# Shaping a nanobody against an ArsR/SmtB transcription factor

An aspartate stands on one of the target's helices, offering a negative charge amid a run of largely hydrophobic side chains. The target is a metalloregulator ArsR/SmtB family transcription factor from an unclassified Spirosoma, possibly one domain of it, and the binder is a nanobody (VHH). All structures and binding effects described here are predicted by computation, and none is measured in a laboratory.

Target sequence: MPNLSIDRAADVLKAVAHPSRIRIVLALTQQASINVSSLQQQLQLEQSLLSQHLTKLKDKKILISQRQGSEIYYSLADPTVVDVLQLMLILTESKRKHRV

Starting nanobody: QVQLQESGGGLVQAGGSLRLSCKASGILISGLPMTWYRQAPGKERELVALIATHGLTYTVDSVKGRFTISRDNVQNTVYLEMNNLKPEDTAVYYCNAEDTFGQTGYWGQGTQVTVSS

In silico complex, binder last:
């Protein structure tokens, strides 16, 4: 029988434990769905590296993909991870410098 | 043009309550984390509370259980419900919105909260 809550939390944390993957997840809060070329342009990542990160996030069900014509679009499968990342980033930024 | 407008501040007795509002225009808050900060005279601006895009909230320990942050995406407004106010809560309270990566931020002009004993 799968241990869904703890095992799932561990999978999510491992999947987002990389700066590029955090940036990918956060970019999808600004756009509900985005194709690979637009995401590459926004994040300025090498295409092969971006593809590896997208596959890892999709395999852990952080992202879903849909084909629309000749393009593949990605979106968030579960938005809860966004809130956790936003909390971590805001708390980190608030400790490191003052907001004007 | 982006504007954040705080309101609801004022003078209140210790133990009292206030509800602050932050009305946004020129941006939609539905996709953004929103925060409240405060700054007392002679002190640095400090985080009070945040609400993430999908409803996760955080409040600092000094106000935990007393302050509640919430948002209304239809009204494009963020709230700070402040209960059991103490003199040490006296400060100018600021609403803040920032982009996804924390590079660009928008601040309101602030609203004064004064708690008398």
């Amino acid at each position: 029988m799968p241990n869904l809550s703890i095992d799932r939390a561990a999978d999510v944390l491992k999947a987002v434990a990389h700066p590029s993957r955090i940036r990918i997840v956060l970019a999808l809060t600004q756009q509900a769905s985005i194709n690979v070329s637009s995401l590459q342009q926004q994040l300025q990542l090498e295409q092969s590296l971006l593809s590896q990160h997208l596959t890892k996030l999709k395999d852990k069900k952080i992202l879903i993909s849909q084909r629309q014509g000749s393009e593949i679009y990605y979106s968030l499968a579960d938005p809860t991870v966004v809130d956790v990342l936003q909390l971590m980033l805001i708390l980190t930024e608030s400790k490191r410098k003052h907001r004007v | 043009q982006v504007q954040l407008q705080e309101s609801g501040g004022g003078l209140v007795q210790a133990g009292g309550s206030l509800r602050l509002s932050c009305k946004a225009s020129g941006i939609l808050i539905s996709g953004l984390p929103m925060t409240w900060y405060r700054q007392a005279p002679g002190k640095e601006r400090e985080l009070v509370a945040l609400i993430a895009t999908h409803g996760l909230t955080y409040t600092v320990d000094s106000v935990k259980g007393r302050f509640t942050i919430s948002r209304d995406n239809v009204q494009n407004t963020v709230y700070l419900e402040m209960n059991n106010l103490k003199p040490e809560d006296t400060a100018v309270y600021y609403c803040n919105a920032e982009d996804t990566f924390g590079q660009t931020g928008y601040w309101g002009q602030g609203t004064q909260v004064t708690v008398s004993s």

Residues are numbered sequentially along each chain, without an antibody numbering scheme. Target residues are labelled as such, and all others belong to the nanobody. Each variant is compared with the parent, the best design so far.

At the start, CDR2 residues 53 to 56 make backbone hydrogen bonds to that aspartate, target Asp83. Leu50 and Tyr58 lie against target Leu87, while CDR3 reaches another helix around target Leu26.

## 1. Pro33Val

Pro33Val is predicted to bind worse and is set aside. Valine keeps the contacts that this CDR1 proline makes with target Gln86 and Ile90, but nearby Thr35 loses touch with target Ile90. Removing the proline ring may shift the neighbouring backbone unfavourably in this parent.

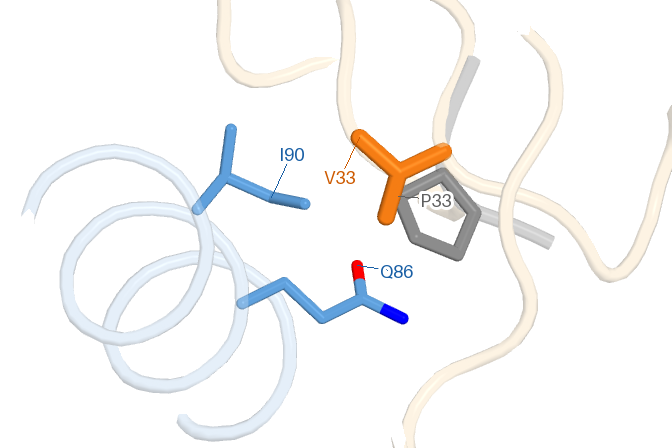
Pro33Val beside target Gln86 and Ile90, with the old side chain gray, the new one orange and the target's residues blue. Each close-up shows one of several predicted models, with close polar atoms joined by dashes; the text goes by what most predictions agree on, which may be fewer bonds.

## 2. Leu32His/Pro33Val/His54Gly

Leu32His/Pro33Val/His54Gly is inferior by the score, so the parent stays. In CDR2, His54 lies against target Pro79, Val82 and Asp83 with hydrogen bonds from its side chain, whereas glycine keeps only the backbone bond to target Asp83. Thr53 loses its own bond to that aspartate, and His32 gives up a faint contact with target Gln30. Pro33Val is already unfavourable alone, so the cost of the other edits is unclear.

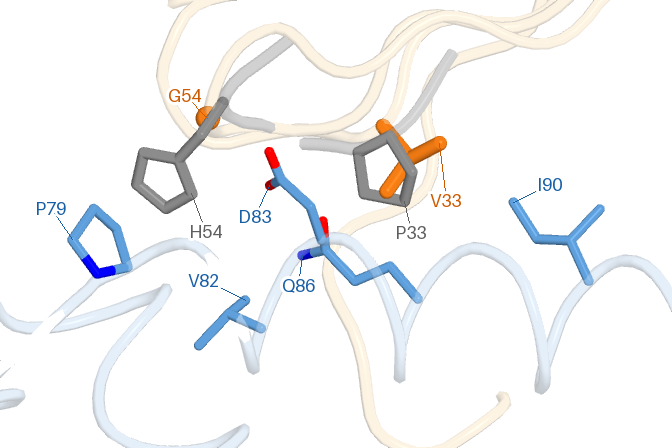
His54Gly and Pro33Val with target Pro79, Val82, Asp83, Gln86 and Ile90.

## 3. Gly55Lys

Gly55Lys is predicted to be harmless but brings no gain, and it is not kept. Lysine preserves the CDR2 backbone bond to target Asp83 without forming a salt bridge. His54 loses its side-chain hydrogen bonds, while Gly31 gains a backbone bond to target Thr29. A positive charge near an aspartate is no guarantee of pairing.

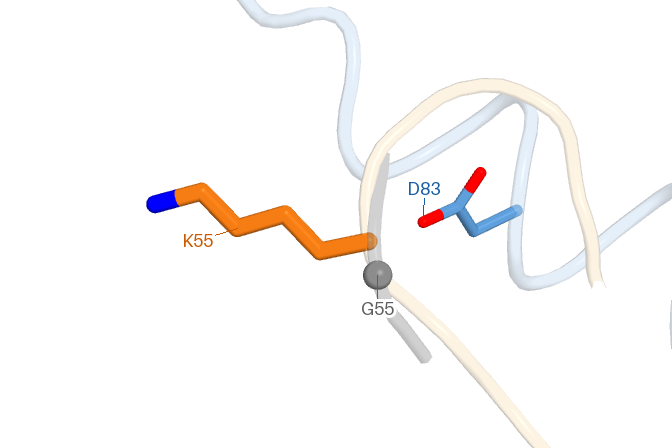
Gly55Lys next to target Asp83.

## 4. Ala52Ile/Leu56Tyr/Phe101Leu

Ala52Ile/Leu56Tyr/Phe101Leu is predicted to bind far worse and is dropped. The complex cannot be modelled reliably, leaving only the parent's contacts as a guide. Ala52 and Leu56 both sit against target Asp83, so enlarging them may crowd CDR2. In CDR3, leucine also removes the ring that meets target Arg23 and Leu26. No single edit can be blamed.

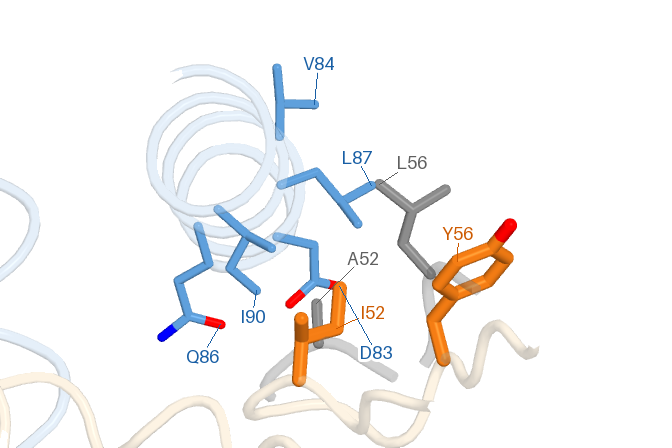
Ala52Ile and Leu56Tyr with target Asp83, Val84, Gln86, Leu87 and Ile90.

## 5. Gly102Tyr

With Gly102Tyr the nanobody is predicted to bind more tightly, and this variant becomes the parent. The CDR3 glycine has no lasting contact, and tyrosine only grazes target Gln42. The larger change is next door: Thr100 moves from target Leu26 and Gln30 to target Leu89 and Ile90, and Phe101 now also reaches target Ala27 and Leu43. Replacing a flexible glycine probably helps by reseating the loop on hydrophobic surface.

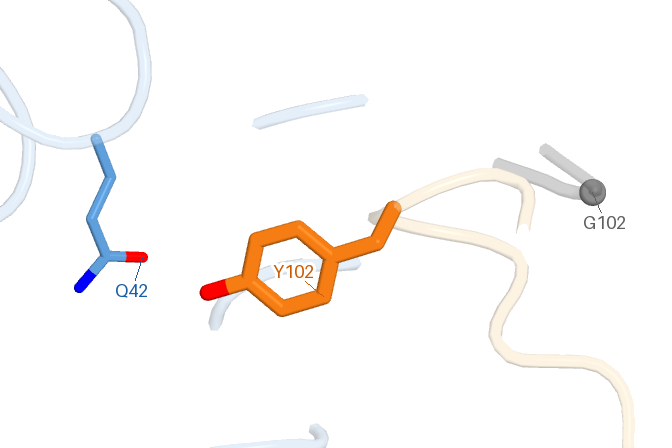
Gly102Tyr near target Gln42, with the old binder laid onto the new pose.

## 6. Leu32Phe/Ala52Val/Phe101Ile

Leu32Phe/Ala52Val/Phe101Ile is predicted to bind more weakly and goes no further. Phe32 settles against target Gln30, and Ile101 also gains that residue while losing target Arg23 and Leu43. Val52 touches more of the target than alanine does, yet Thr53, Gly55 and Leu56 lose their backbone bonds to target Asp83. The branched valine may push the loop out of place, although this variant does not isolate its effect.

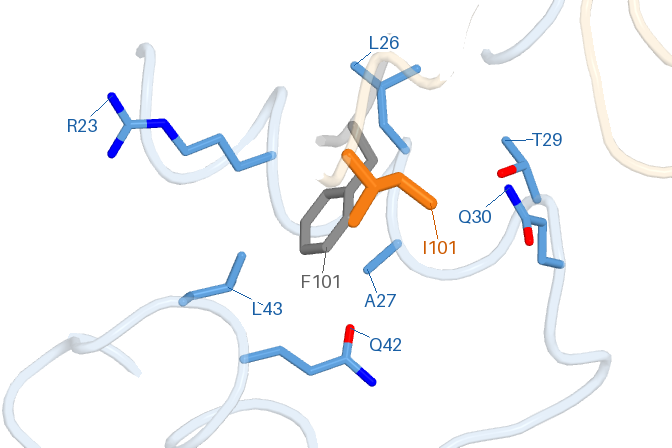
Phe101Ile among target Arg23, Leu26, Ala27, Gln30 and Leu43.

## 7. Ala52Ser

The small edit Ala52Ser is predicted to be harmful, and alanine stays. Serine adds a hydrogen bond to target Asp83, but the same backbone bonds from Thr53, Gly55 and Leu56 disappear. Its hydroxyl may compete with the backbone for the carboxylate. Together with the valine variant, this suggests that position 52 should be both small and nonpolar.

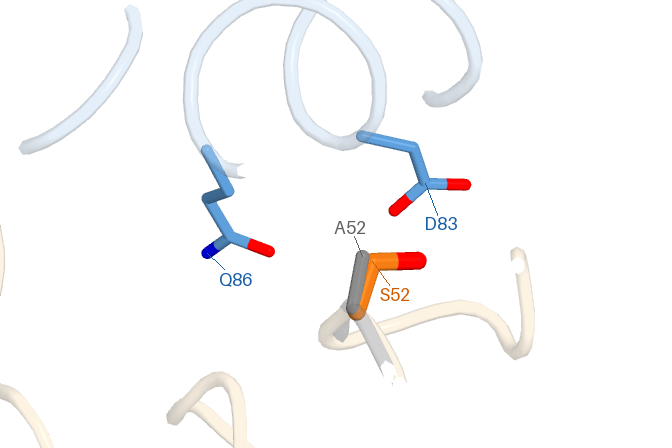
Ala52Ser beside target Asp83 and Gln86.

## 8. Thr53Tyr

Thr53Tyr is inferior to the parent by the score and is discarded. The ring reaches target Thr29, Pro79 and Val82, and the backbone bonds survive. However, threonine's side-chain hydrogen bond to target Gln86 is gone, and the His54 side chain loses its hold on target Val82 and Asp83. The added surface apparently does not repay those losses.

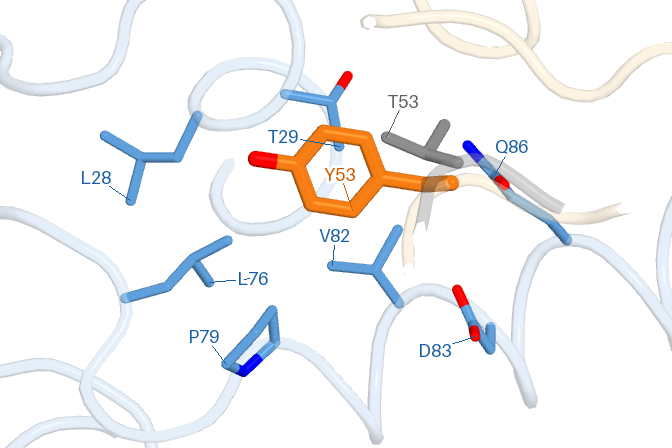
Thr53Tyr with target Thr29, Pro79, Val82, Asp83 and Gln86.

## 9. Leu56Tyr/Thr100Glu/Phe101Asp

Leu56Tyr/Thr100Glu/Phe101Asp is predicted to bind far more weakly, so the parent stands. No dependable model of the complex emerges. In the parent, Thr100 and Phe101 cover hydrophobic residues including target Leu89 and Leu26, where burying carboxylates would be costly. Leu56Tyr also appears in variant 4 and may share the responsibility.

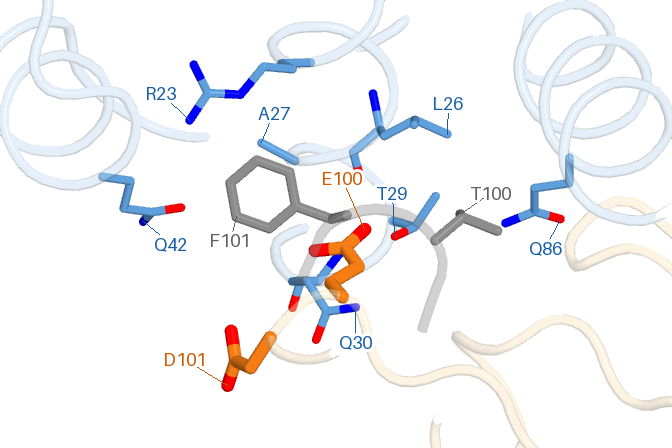
Thr100Glu and Phe101Asp near target Arg23, Leu26, Gln30 and Gln86, with the variant laid onto the earlier design's pose.

## 10. His54Gly/Asp99Asn/Phe101Tyr

His54Gly/Asp99Asn/Phe101Tyr is predicted to bind better, and all three edits pass into the new parent. Gly54 gives up histidine's side-chain contacts but keeps the backbone bond to target Asp83. In CDR3, Asn99 retains the hydrogen bond to target Gln30 without aspartate's charge. Tyr101 stays against target Leu26 and Ala27, trading target Arg23 and Leu43 for contact with target Gln30 and a hydrogen bond to target Gln42. Elsewhere, framework Leu47 meets target Leu91 and Leu56 leaves target Leu87. The gain cannot be assigned to any one edit.

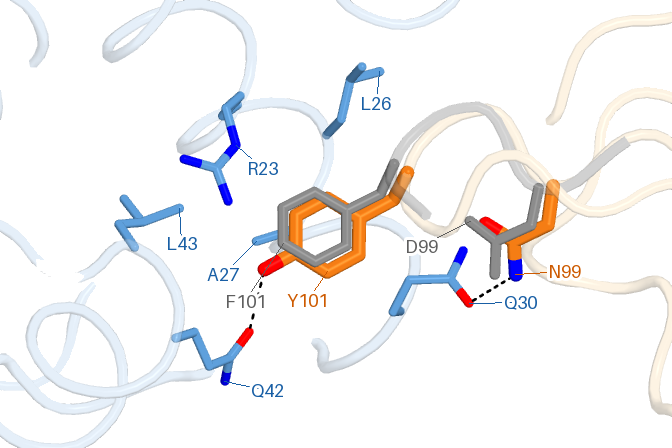
Phe101Tyr and Asp99Asn with target Leu26, Ala27, Gln30, Gln42 and Leu43.

## 11. Gly31Ile

Gly31Ile is predicted to be harmful and is left behind. This CDR1 position bonds to target Gln30 through its backbone before and after the edit, and isoleucine adds no contact of its own. Leu56 regains target Leu87 while Leu47 loses target Leu91. These small shifts do not clearly explain the result.

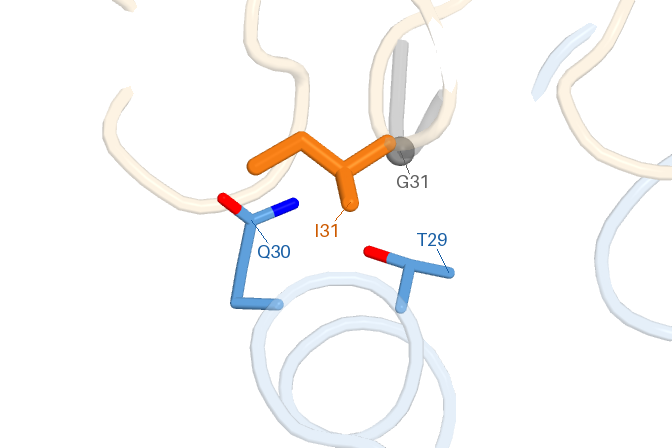
Gly31Ile beside target Thr29 and Gln30.

## 12. Pro33Val

On the present parent, Pro33Val is superior by the score and is carried forward. Valine keeps target Gln86 and lets go of target Ile90, while Thr100 gains both close contact and a hydrogen bond with target Gln86. The same edit is unfavourable in variant 1, before the changes to CDR2 and CDR3. Its value therefore seems to depend on its neighbours, perhaps on the repositioned Thr100.

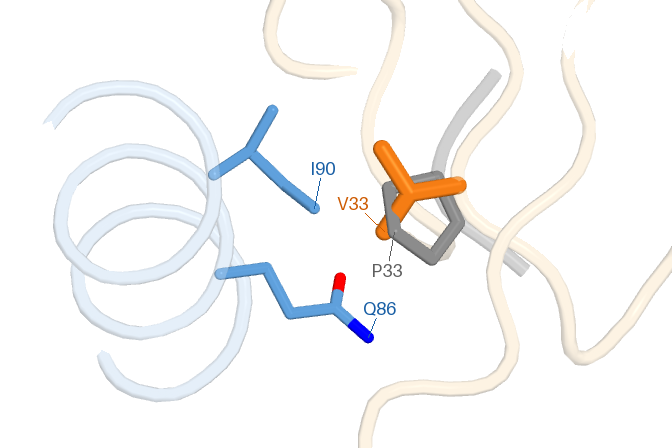
Pro33Val with target Gln86 and Ile90.

## 13. Leu28Asp

Leu28Asp leaves predicted binding about the same and is not adopted. Neither side chain at this CDR1 position makes lasting contact with the target, which probably explains why a charge is tolerated. New contacts of Tyr37 with target His98 and of Thr100 with target Leu26 bring no evident benefit.

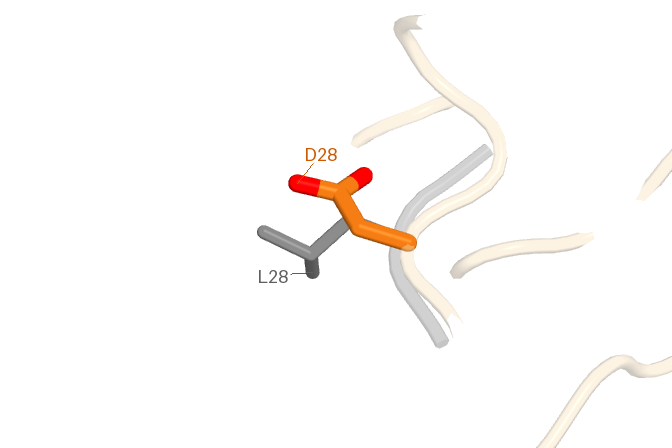
Leu28Asp, with no target residue close enough to be drawn.

## 14. Leu32Tyr/Glu98Leu/Gly105Asp

Leu32Tyr/Glu98Leu/Gly105Asp is level with the parent by the score, and the parent is retained. Position 32 stays clear of the target. In CDR3, Leu98 keeps glutamate's contact with target Ile90 and adds target Arg96, with which Asp105 forms a salt bridge. Tyr102 meanwhile loses contact with target Gln30. The salt bridge may be too exposed to contribute much, or the changes may cancel.

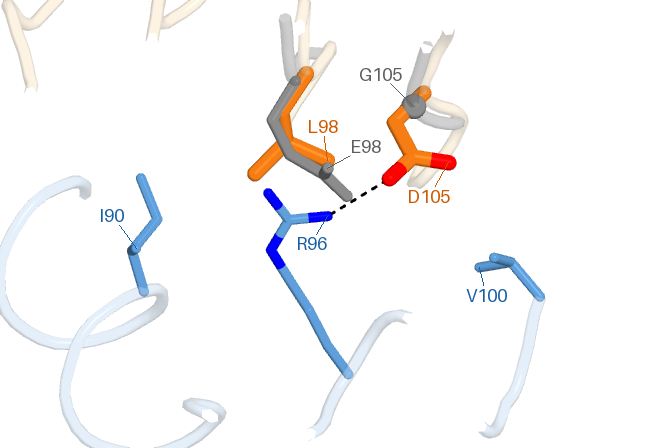
Glu98Leu and Gly105Asp with target Ile90, Arg96 and Val100.

## 15. Tyr101Phe

Tyr101Phe is predicted to be harmless, though no improvement, so tyrosine remains. Phenylalanine keeps target Leu26, Ala27 and Gln30, exchanging the hydrogen bond to target Gln42 for contact with target Leu43. The ring appears to matter more than its hydroxyl, which hints that the gain in variant 10 owes more to the other edits.

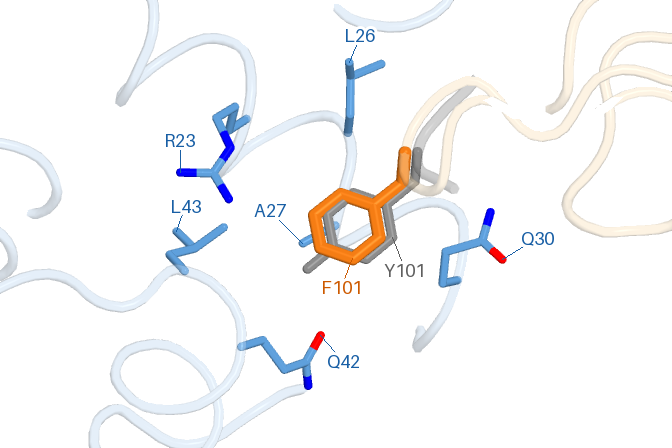
Tyr101Phe among target Leu26, Ala27, Gln30, Gln42 and Leu43.

## 16. Leu32His

Predicted binding is essentially unchanged by Leu32His, which is not kept. Neither leucine nor histidine engages the target steadily from this part of CDR1, so the added polarity has little to act on.

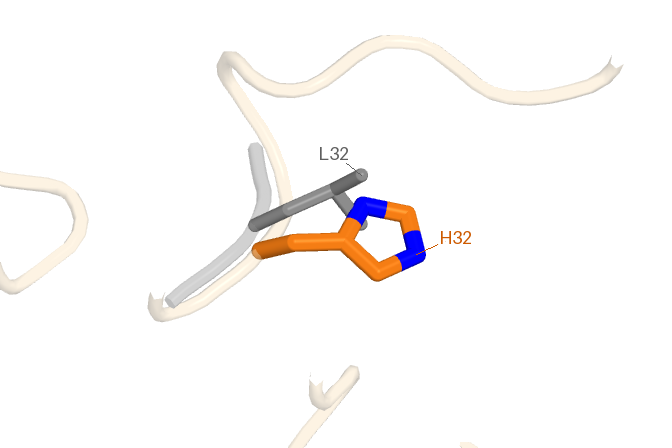
Leu32His, with no target residue near enough to show.

## 17. Val33Phe/Thr100Ser/Tyr101Asp

Val33Phe/Thr100Ser/Tyr101Asp is predicted to bind far worse and is rejected. Its position on the target is too uncertain to read contacts from. Phenylalanine may crowd target Gln86, and serine lacks the methyl group that threonine can offer target Leu89. As in variant 9, aspartate replaces the ring beside target Leu26 and Ala27, making it a likely contributor, though it is never tested alone.

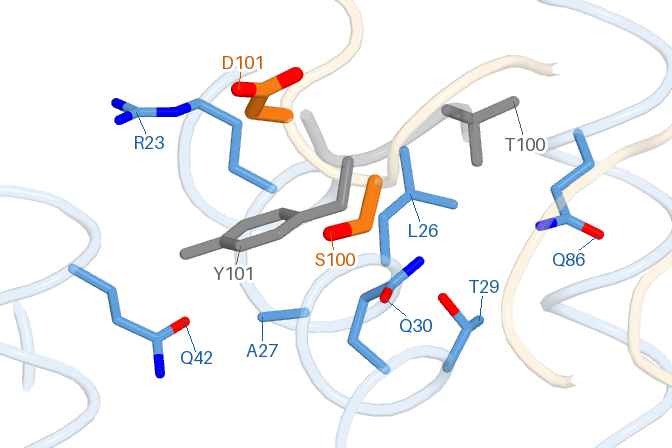
Thr100Ser and Tyr101Asp with target Leu26, Ala27, Gln30, Gln42 and Gln86.

## 18. Gly31Thr

Gly31Thr is predicted to be neutral, and glycine stays. Threonine preserves the backbone bond to target Gln30 and also rests its side chain against that residue. Unlike the larger isoleucine it is tolerated, but the extra contact earns nothing.

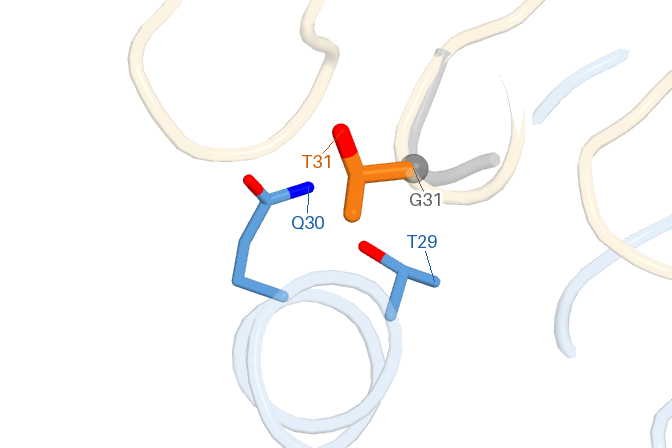
Gly31Thr next to target Thr29 and Gln30.

## 19. Gly31Pro

Gly31Pro ties with the parent by the score and does not replace it. Proline touches target Gln30 and keeps the backbone bond. Since proline has no amide hydrogen, that bond presumably uses the carbonyl oxygen, which would explain why it survives every edit tried here.

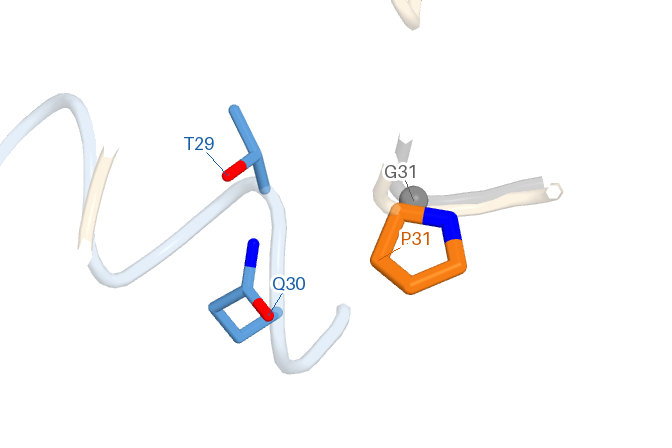
Gly31Pro beside target Thr29 and Gln30.

## The best design

The best design is variant 12, which carries Pro33Val/His54Gly/Asp99Asn/Phe101Tyr/Gly102Tyr. It is predicted to bind far better than the starting nanobody, and its interface is modelled with confidence.

Final nanobody: QVQLQESGGGLVQAGGSLRLSCKASGILISGLVMTWYRQAPGKERELVALIATGGLTYTVDSVKGRFTISRDNVQNTVYLEMNNLKPEDTAVYYCNAENTYYQTGYWGQGTQVTVSS

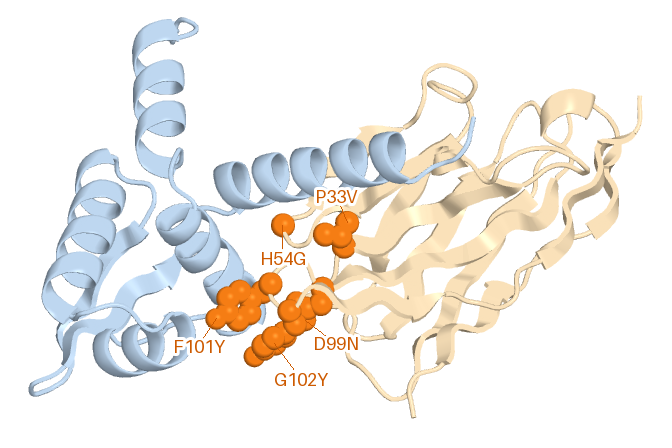
The whole final complex, with the target pale blue, the binder pale orange and the side chains that differ from the start as orange spheres.

## What this target wants from a binder

The predictions favor a CDR2 that holds target Asp83 through the backbone of residues 54 to 56, with a small, nonpolar alanine at 52. Threonines at 53 and 100 supply hydrogen bonds to target Gln86, and valine at 33 is favored only once the other loops have changed. Leu50 and Tyr58 provide hydrophobic cover for target Leu87, Ile90 and Leu91.

In CDR3, the predictions favor phenylalanine or tyrosine at 101 against target Leu26 and Ala27, and tyrosine over glycine at 102. Asn99 and the backbone of residue 31 hydrogen-bond to target Gln30. Positions 28 and 32 tolerate polar replacements.

The edits to avoid are serine at 52, tyrosine at 53 and isoleucine at 31. Bulk at 52 or 56 and negative charge at 100 or 101 also look unfavourable, although that evidence comes only from combined edits. Above all, a new contact is not predicted to pay when it displaces the backbone bonds around target Asp83.